The target is small ribosomal subunit protein bS20 from Verrucomicrobiota.

Target sequence: MANIRSSEKSIRKTKTRTLQNQVKKSRIRTLRKKVLAAVAQGDNALAQQCYNEFSSAADKAAKSSTIHKNTASRLKSRVASQLSKSTAAN

Starting antibody Fv, numbered sequentially along each chain: VH: QVQLQQSGPRLVRPSQTLSLTCAISGDSGDSELEWYSWIRQSPSRGLEWLGRTSYDDDWDNEYAVSVKSRITVNPDTSRNQFTLQLNSVTPEDTALYYCARIALGYTGRLDHYWGQGTLVTVSS VL: QSALTQPASVSGSPGQSITISCTGTSSDVRGNRGVTWYQQHPDKAPKVLLYYNSKRPSGVSSRFSGSKSGNTASLTISGLQAEDQADYHCSSPHTFFGMVFGGGTKLTVL

Here is the predicted structure of the unmutated complex.
């Protein structure tokens, strides 16, 4: 764990990663909203398409440590559960 | 039990703004997504979805392409209401206007609530 | 723009079963997209009978059932009663307008 301020190169890299992390979190929220909206509208094809994008965004954010992998797994599981309940696979 | 009560003028002159309010009462429980929509009905067009404001952590709006340049749907959480504003109306906007609330529960249940309807006439 | 086709009227006698169709193109109904059915009595707001093709909200009689095959959704009313005389609408998601409705079907109970 490092609380010590890094060199100037490391500070610039950290600032760039922070902005990238904000964009990734915003995209995850946007895609989740689209999945839920498609579910509520009864648009199964759109819901599945949006879920695939949402799942990919969550996985990418976990790979870059923007969110913890357990957080990504929980988000994906909750949204997938809603999709399954609303589209009635059986 | 949730109820939607509509209010607003029944006569609007051409070129003016049509403004309607939908007040919500009752307890619907927890939901994952809430949609607050306006739909209108006329003999020539049947039922027509106009737009909505929606809540699932923050508020978002979506509008039908046919009215997108003229419509605003806004929540008023302090009064537990949401509104329709339709600008620059013409006689073709004469219709029976309905508000509706759609709530997606965590169990996947989709609850639907409709207001009583407001007949709005656009005429000189 | 109504992209959903419903028969203008249907009729039946008390106790019979009737079916109302709602047909779209693959882009409008999009095969697996859920259809919502509404009942509307004169001078009343529409009431949802079914959503996601066949799910009944609480308080809706099991006499109302739904199915979908290809681009056609069907509402079936069994044990027809006088109070079933009403207009029936279907709706489906649509890529350009968010949602579209059928033209409606007037059910007469003879």
């Amino acid at each position: 764990m490092a609380n010590i301020r890094s060199s100037e190169k490391s500070i610039r890299k950290t600032k760039t990663r922070t902005l990238q992390n904000q964009v990734k979190k915003s995209r995850i929220r946007t895609l989740r909203k689209k999945v839920l909206a498609a579910v509520a509208q009864g648009d199964n094809a759109l819901a599945q398409q949006c879920y695939n994008e949402f799942s990919s965004a969550a996985d990418k954010a976990a790979k870059s440590s923007t969110i913890h992998k357990n957080t990504a797994s929980r988000l994906k599981s909750r949204v997938a559960s809603q999709l399954s309940k609303s589209t009635a696979a059986n | 039990q949730v109820q939607l009560q509509q209010s607003g003028p029944r006569l609007v002159r051409p070129s003016q703004t049509l403004s309607l309010t939908c007040a919500i009462s009752g307890d619907s429980g927890d939901s994952e997504l809430e949609w607050y929509s306006w739909i209108r009905q006329s003999p020539s067009r049947g039922l027509e979805w106009l737009g909505r404001t929606s809540y699932d952590d923050d508020w978002d709006n979506e509008y039908a392409v046919s009215v997108k340049s003229r419509i605003t749907v806004n929540p008023d959480t302090s009064r537990n209401q949401f509104t329709l504003q339709l600008n620059s109306v013409t006689p073709e906007d004469t219709a029976l206007y309905y508000c509706a609330r759609i709530a997606l529960g965590y169990t996947g249940r989709l609850d639907h609530y409709w207001g009583q309807g407001t007949l709005v006439t656009v005429s000189s | 723009q109504s992209a959903l086709t419903q028969p203008a009227s249907v009729s039946g006698s008390p106790g019979q079963s009737i079916t109302i169709s709602c047909t779209g193109t693959s882009s409008d109904v999009r095969g697996n997209r859920g259809v919502t059915w509404y009942q509307q009595h004169p001078d009343k707001a529409p009431k949802v009978l079914l959503y996601y093709n066949s799910k009944r909200p609480s308080g809706v009689s099991s006499r109302f059932s739904g199915s979908k095959s290809g681009n056609t959704a069907s509402l079936t009313i069994s044990g027809l009663q006088a109070e079933d005389q009403a207009d029936y609408h279907c709706s489906s998601p649509h890529t350009f307008f968010g949602m579209v409705f059928g033209g409606g079907t007037k059910l007469t109970v003879l």

Every structure and binding outcome here is a computational prediction, not a measurement.

## Round 1: heavy D60T

Heavy D60, in CDR-H2, forms a salt bridge with target K33. Swapping it for threonine likely leaves complex formation about unchanged, so the starting design remains the reference, the best design so far.

The threonine has no steady partner, while nearby heavy D56 replaces heavy D57 in a salt bridge with target R32. This acidic loop may have enough alternatives to spare one charge.

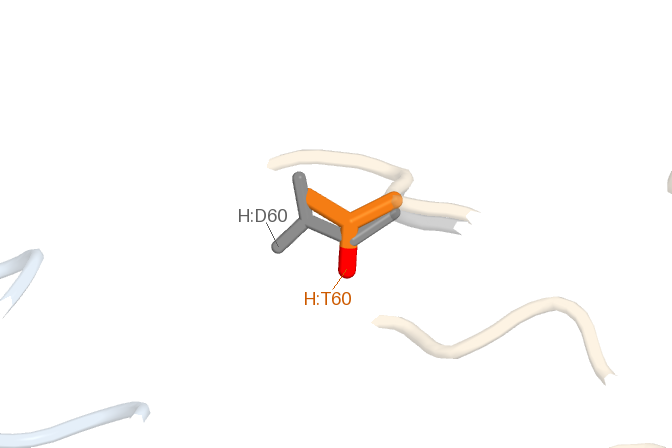
Heavy D60T, with the old binder laid onto the new pose, the old side chain gray and the new orange; target residues, blue elsewhere, are too distant to be drawn. Only one of the repeated predictions is pictured each time, with dashes for its possible hydrogen bonds; only those that persist from model to model count as bonds in the text.

## Round 2: heavy L104I

Heavy L104, in CDR-H3, rests against target V39 and Q82. With isoleucine here, predicted affinity is lost, and the leucine stays.

The variant cannot be placed reliably on the target. Since the two residues are isomers, shape is the probable cause: branching next to the backbone may not suit this site.

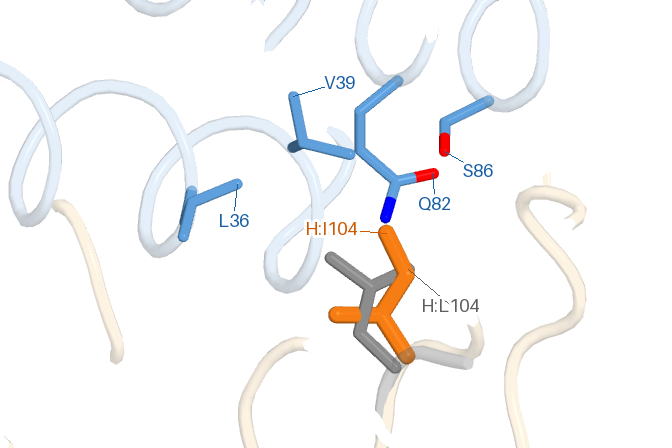
Heavy L104I laid onto the reference pose, with target L36, V39, Q82 and S86.

## Round 3: heavy L110N

Heavy L110, also in CDR-H3, covers target A40. The binder with asparagine should bind far less avidly than the reference, so the swap is dropped.

No dependable pose emerges. An alanine methyl group offers an amide no hydrogen bond, so the swap presumably gives up a hydrophobic contact for nothing.

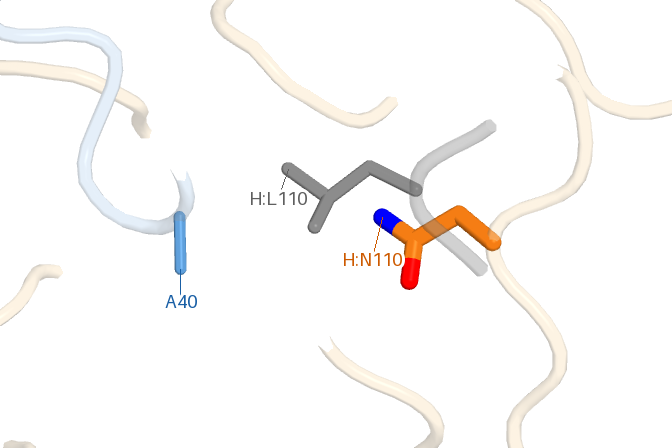
Heavy L110N beside target A40.

## Round 4: light G34L

Light G34, in CDR-L1, only grazes target G42. Leucine here likely favors complex formation, and this variant becomes the reference.

Light L34 makes a backbone-to-backbone hydrogen bond with target G42 and lies against target G42 and N90. Light N32 gains a similar bond with target N44, although heavy D56 and D57 lose their bonds to target R32. The leucine plausibly fills empty space and settles CDR-L1 against the target's loop.

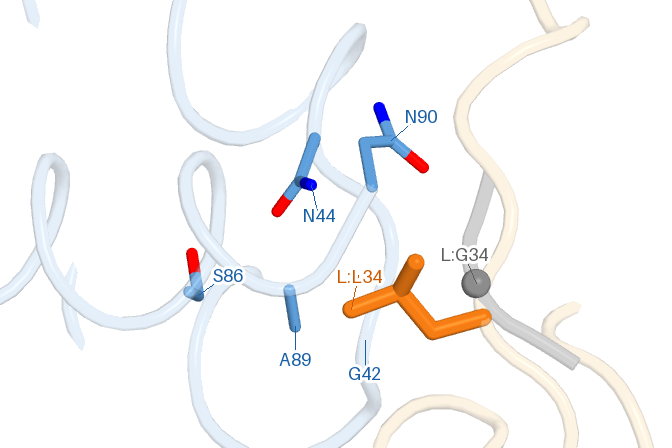
Light G34L with target G42, N44, S86, A89 and N90.

## Round 5: light N32G

Light N32, in CDR-L1, touches target N44, pairs with its backbone and hydrogen-bonds to target N90. As a result of the swap to glycine, modelled affinity is neither clearly gained nor lost, and the reference stands.

Glycine keeps the backbone bond to target N44, which suggests that the main chain matters more here than the side chain.

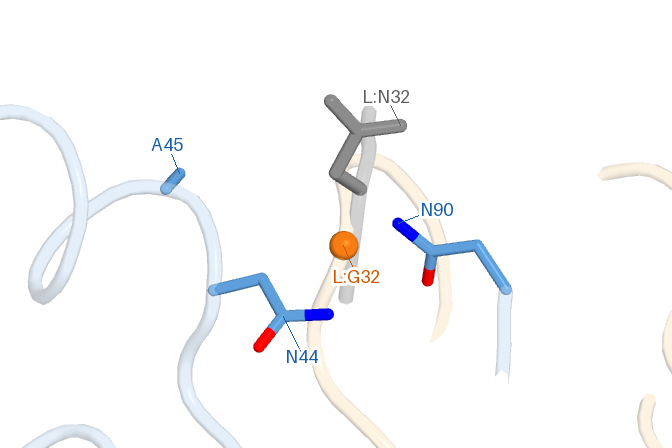
Light N32G near target N44, A45 and N90.

## Round 6: heavy L33W

Heavy L33, in CDR-H1, sits on a target helix at L36 and A37. The tryptophan variant is expected to bind less avidly than the reference and is set aside.

The ring retains only target L36, and the pose shifts. Some light-chain contacts appear, but heavy L104 and G105 lose theirs with target Q82. The indole is probably too bulky to fit without displacing CDR-H3.

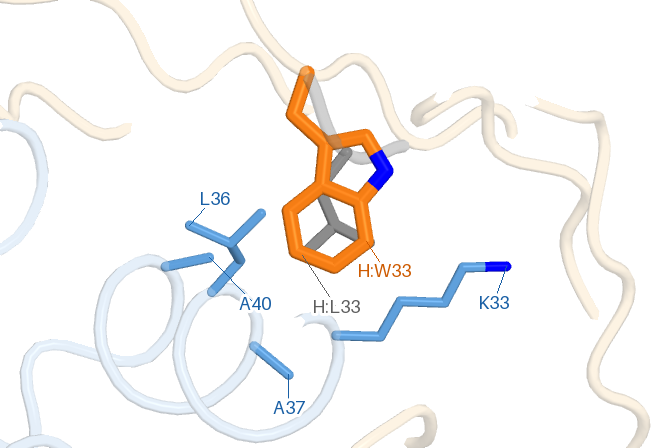
Heavy L33W with target K33, L36, A37 and A40.

## Round 7: light L34H

Light L34 bonds to the backbone of target G42 and leans on target G42 and N90. Histidine in its place likely disfavors complex formation, so leucine is kept.

The histidine preserves the target G42 contacts and adds hydrogen bonds to target N44, N90 and the S86 backbone. Contacts alone do not explain the result. Perhaps those bonds fail to repay the cost of stripping water from a polar ring.

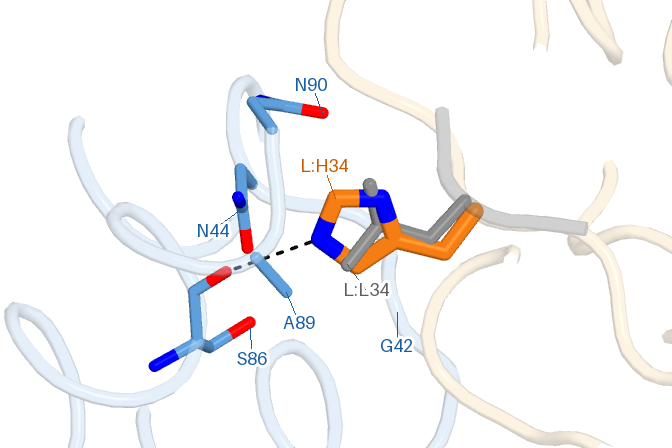
Light L34H among target G42, N44, S86, A89 and N90.

## Round 8: heavy Y55F

Heavy Y55, in CDR-H2, has no lasting contact with the target. Removing its hydroxyl brings no real gain or loss in predicted affinity, and the swap is not carried forward.

The phenylalanine meets target R5 and S10, and other heavy residues pick up target R5 and R17. These contacts with the target's N-terminal stretch appear to add little.

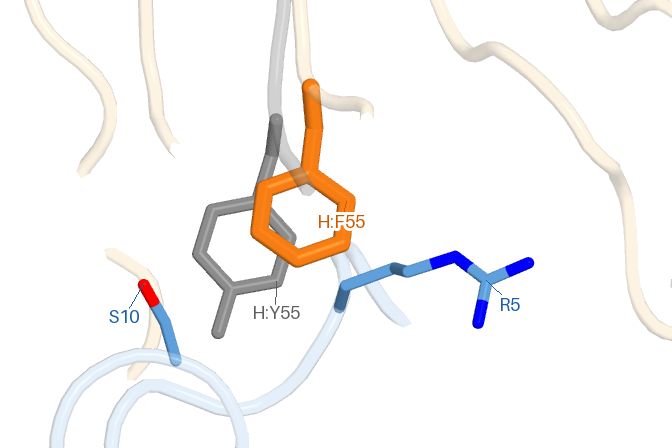
Heavy Y55F with target R5 and S10, the old binder laid onto the new pose.

## Round 9: light P93N

Light P93, in CDR-L3, nestles against target Q41, G42 and D43, where a helix runs into a loop. With asparagine, the binder should bind much less avidly than the reference, which keeps its proline.

The bound arrangement becomes uncertain. Proline may supply both a compact nonpolar surface and a backbone restraint, and asparagine offers neither.

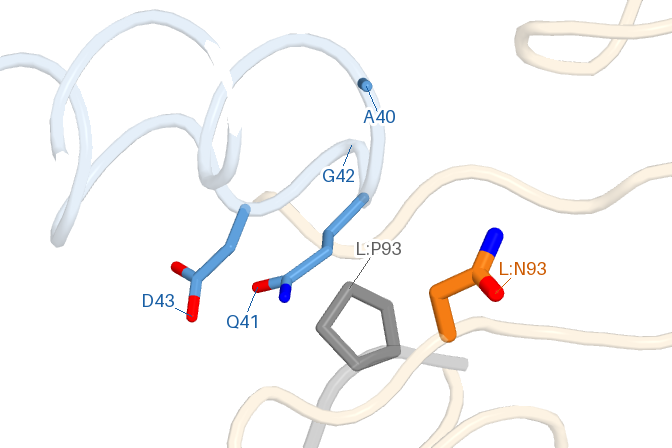
Light P93N with target A40, Q41, G42 and D43.

## Round 10: heavy T107S

Heavy T107, in CDR-H3, just brushes target K85. Serine likely favors complex formation, and it joins light G34L in the reference.

Heavy S107 makes a backbone hydrogen bond to target K85. Heavy L104 trades target A40 for V39, and light N32 and Y52 gain contact with target A45 and G42, respectively. Losing the threonine methyl may let the loop seat more comfortably.

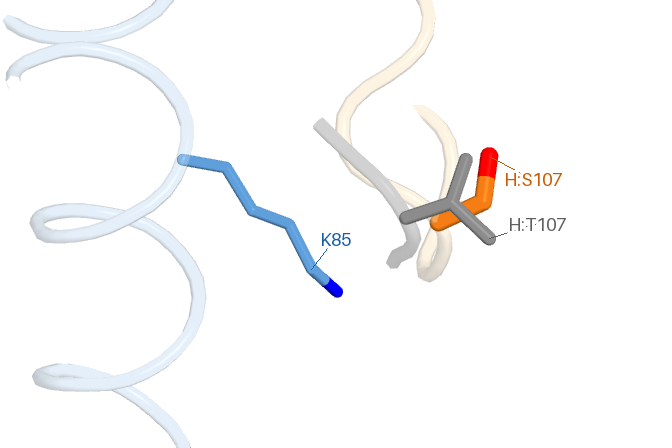
Heavy T107S beside target K85, the old binder laid onto the new pose.

## Round 11: heavy S28T

Heavy S28, in CDR-H1, makes no persistent target contact. With threonine, computed affinity is essentially neither gained nor lost, and the reference is unchanged.

The threonine finds no steady partner either, so its extra methyl probably lies outside the working interface.

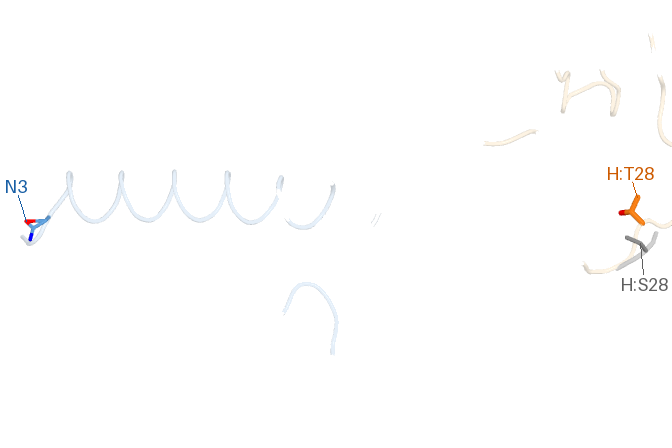
Heavy S28T with target N3.

## Round 12: heavy G108R

Heavy G108, in CDR-H3, has only glancing contact with target Q82 and K85. The arginine variant is predicted to bind far less avidly than the reference and is discarded.

There is no trustworthy pose to read contacts from. Arginine could crowd the helix, repel target K85 or prevent a backbone turn that needs glycine.

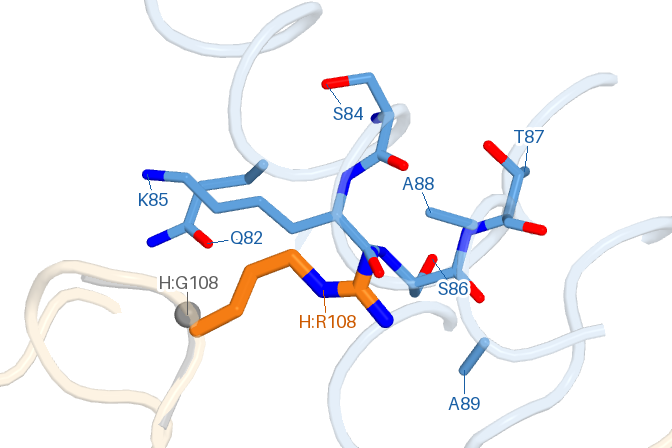
Heavy G108R laid onto the reference pose, with target residues including Q82, K85, S86 and A89.

## Round 13: light P93I

Light P93 still lies against target Q41, G42 and D43. Isoleucine likely disfavors complex formation strongly, so proline stays.

The isoleucine reaches only target Q41, and the pose moves. CDR-H2 gains contacts, but light N32 loses its hydrogen bonds to target N44 and N90. With both asparagine and isoleucine faring badly, the requirement seems to be proline's ring geometry more than hydrophobicity alone.

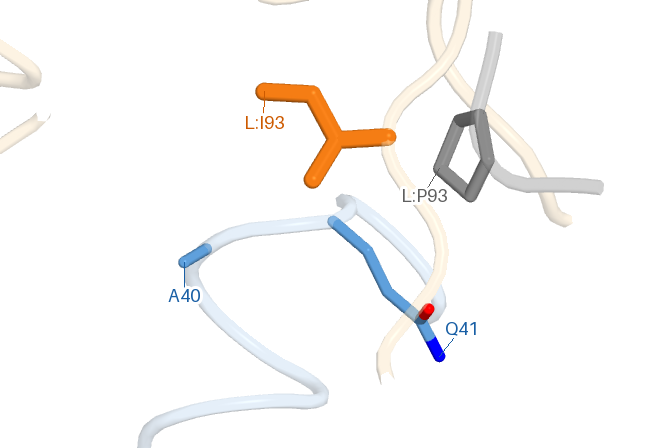
Light P93I with target A40 and Q41, the old binder laid onto the new pose.

## Round 14: heavy L104S

Heavy L104 now touches target L36, V39 and Q82. As a result of the swap to serine, a great deal of predicted affinity is lost, and the reference holds.

The variant has no well-defined placement. Serine is presumably too small and polar to span this patch between helices. Together with the isoleucine result, that points to a need for both nonpolar bulk and leucine's shape.

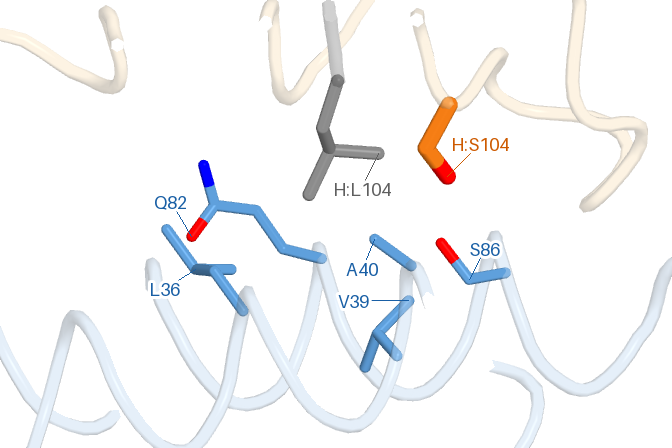
Heavy L104S with target L36, V39, A40, Q82 and S86.

## Round 15: heavy W35L

Heavy W35, in CDR-H1, lies across target A37, A40 and Q41. The binder with leucine should bind far more avidly than the reference, and the swap is kept.

Heavy L35 retains target A37 and Q41 but gives up A40, while heavy R52 gains a hydrogen bond to target Q41. The smaller side chain may fit the helix better and leave room for that bond.

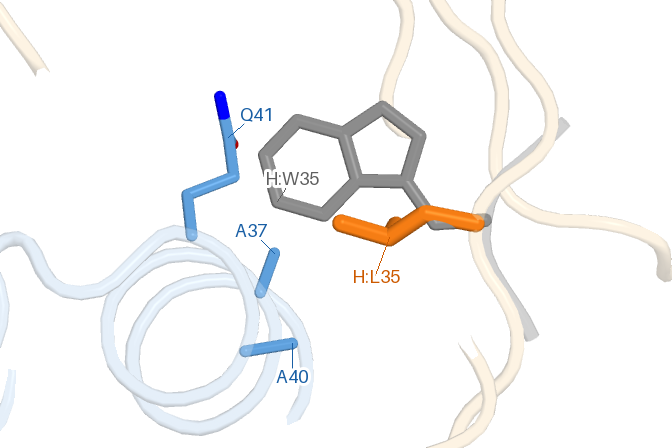
Heavy W35L with target A37, A40 and Q41.

## The resulting design and what the target wants

The best design overall carries light G34L + heavy T107S + heavy W35L. It has a confidently modelled interface and is predicted to bind far better than the start.

Final sequence: VH: QVQLQQSGPRLVRPSQTLSLTCAISGDSGDSELELYSWIRQSPSRGLEWLGRTSYDDDWDNEYAVSVKSRITVNPDTSRNQFTLQLNSVTPEDTALYYCARIALGYSGRLDHYWGQGTLVTVSS VL: QSALTQPASVSGSPGQSITISCTGTSSDVRGNRLVTWYQQHPDKAPKVLLYYNSKRPSGVSSRFSGSKSGNTASLTISGLQAEDQADYHCSSPHTFFGMVFGGGTKLTVL

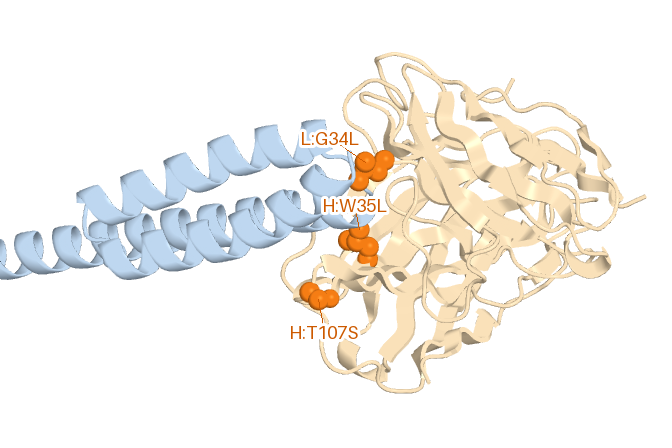
The whole final complex, with the target pale blue, the binder pale orange and the side chains from light G34L + heavy T107S + heavy W35L as orange spheres.

The predictions favor medium-sized nonpolar side chains along the target helix from L36 to Q41, supplied by leucines at heavy 33, 35, 104 and 110. They prefer small residues at heavy 107 and 108, in a loop whose backbone bonds to target Q82 and K85 through heavy G105 and Y106. Around target G42 and D43, they favor proline at light 93 and leucine at light 34, with CDR-L1 pairing backbone to backbone with the target.

Salt bridges flank this core, from heavy E32 to target R32 and R78, heavy D56 to target K33, and light R33 to target D43, though no swap tests these directly. Heavy 28, 55 and 60 and light 32 each tolerate the one alternative tried.

The predictions argue against tryptophan at heavy 33 or 35, polar replacements for heavy L104, heavy L110 or light L34, branching next to the backbone at heavy 104 or 107, arginine at heavy 108, and giving up light P93. On this surface, they appear to reward a close fit more than additional contacts.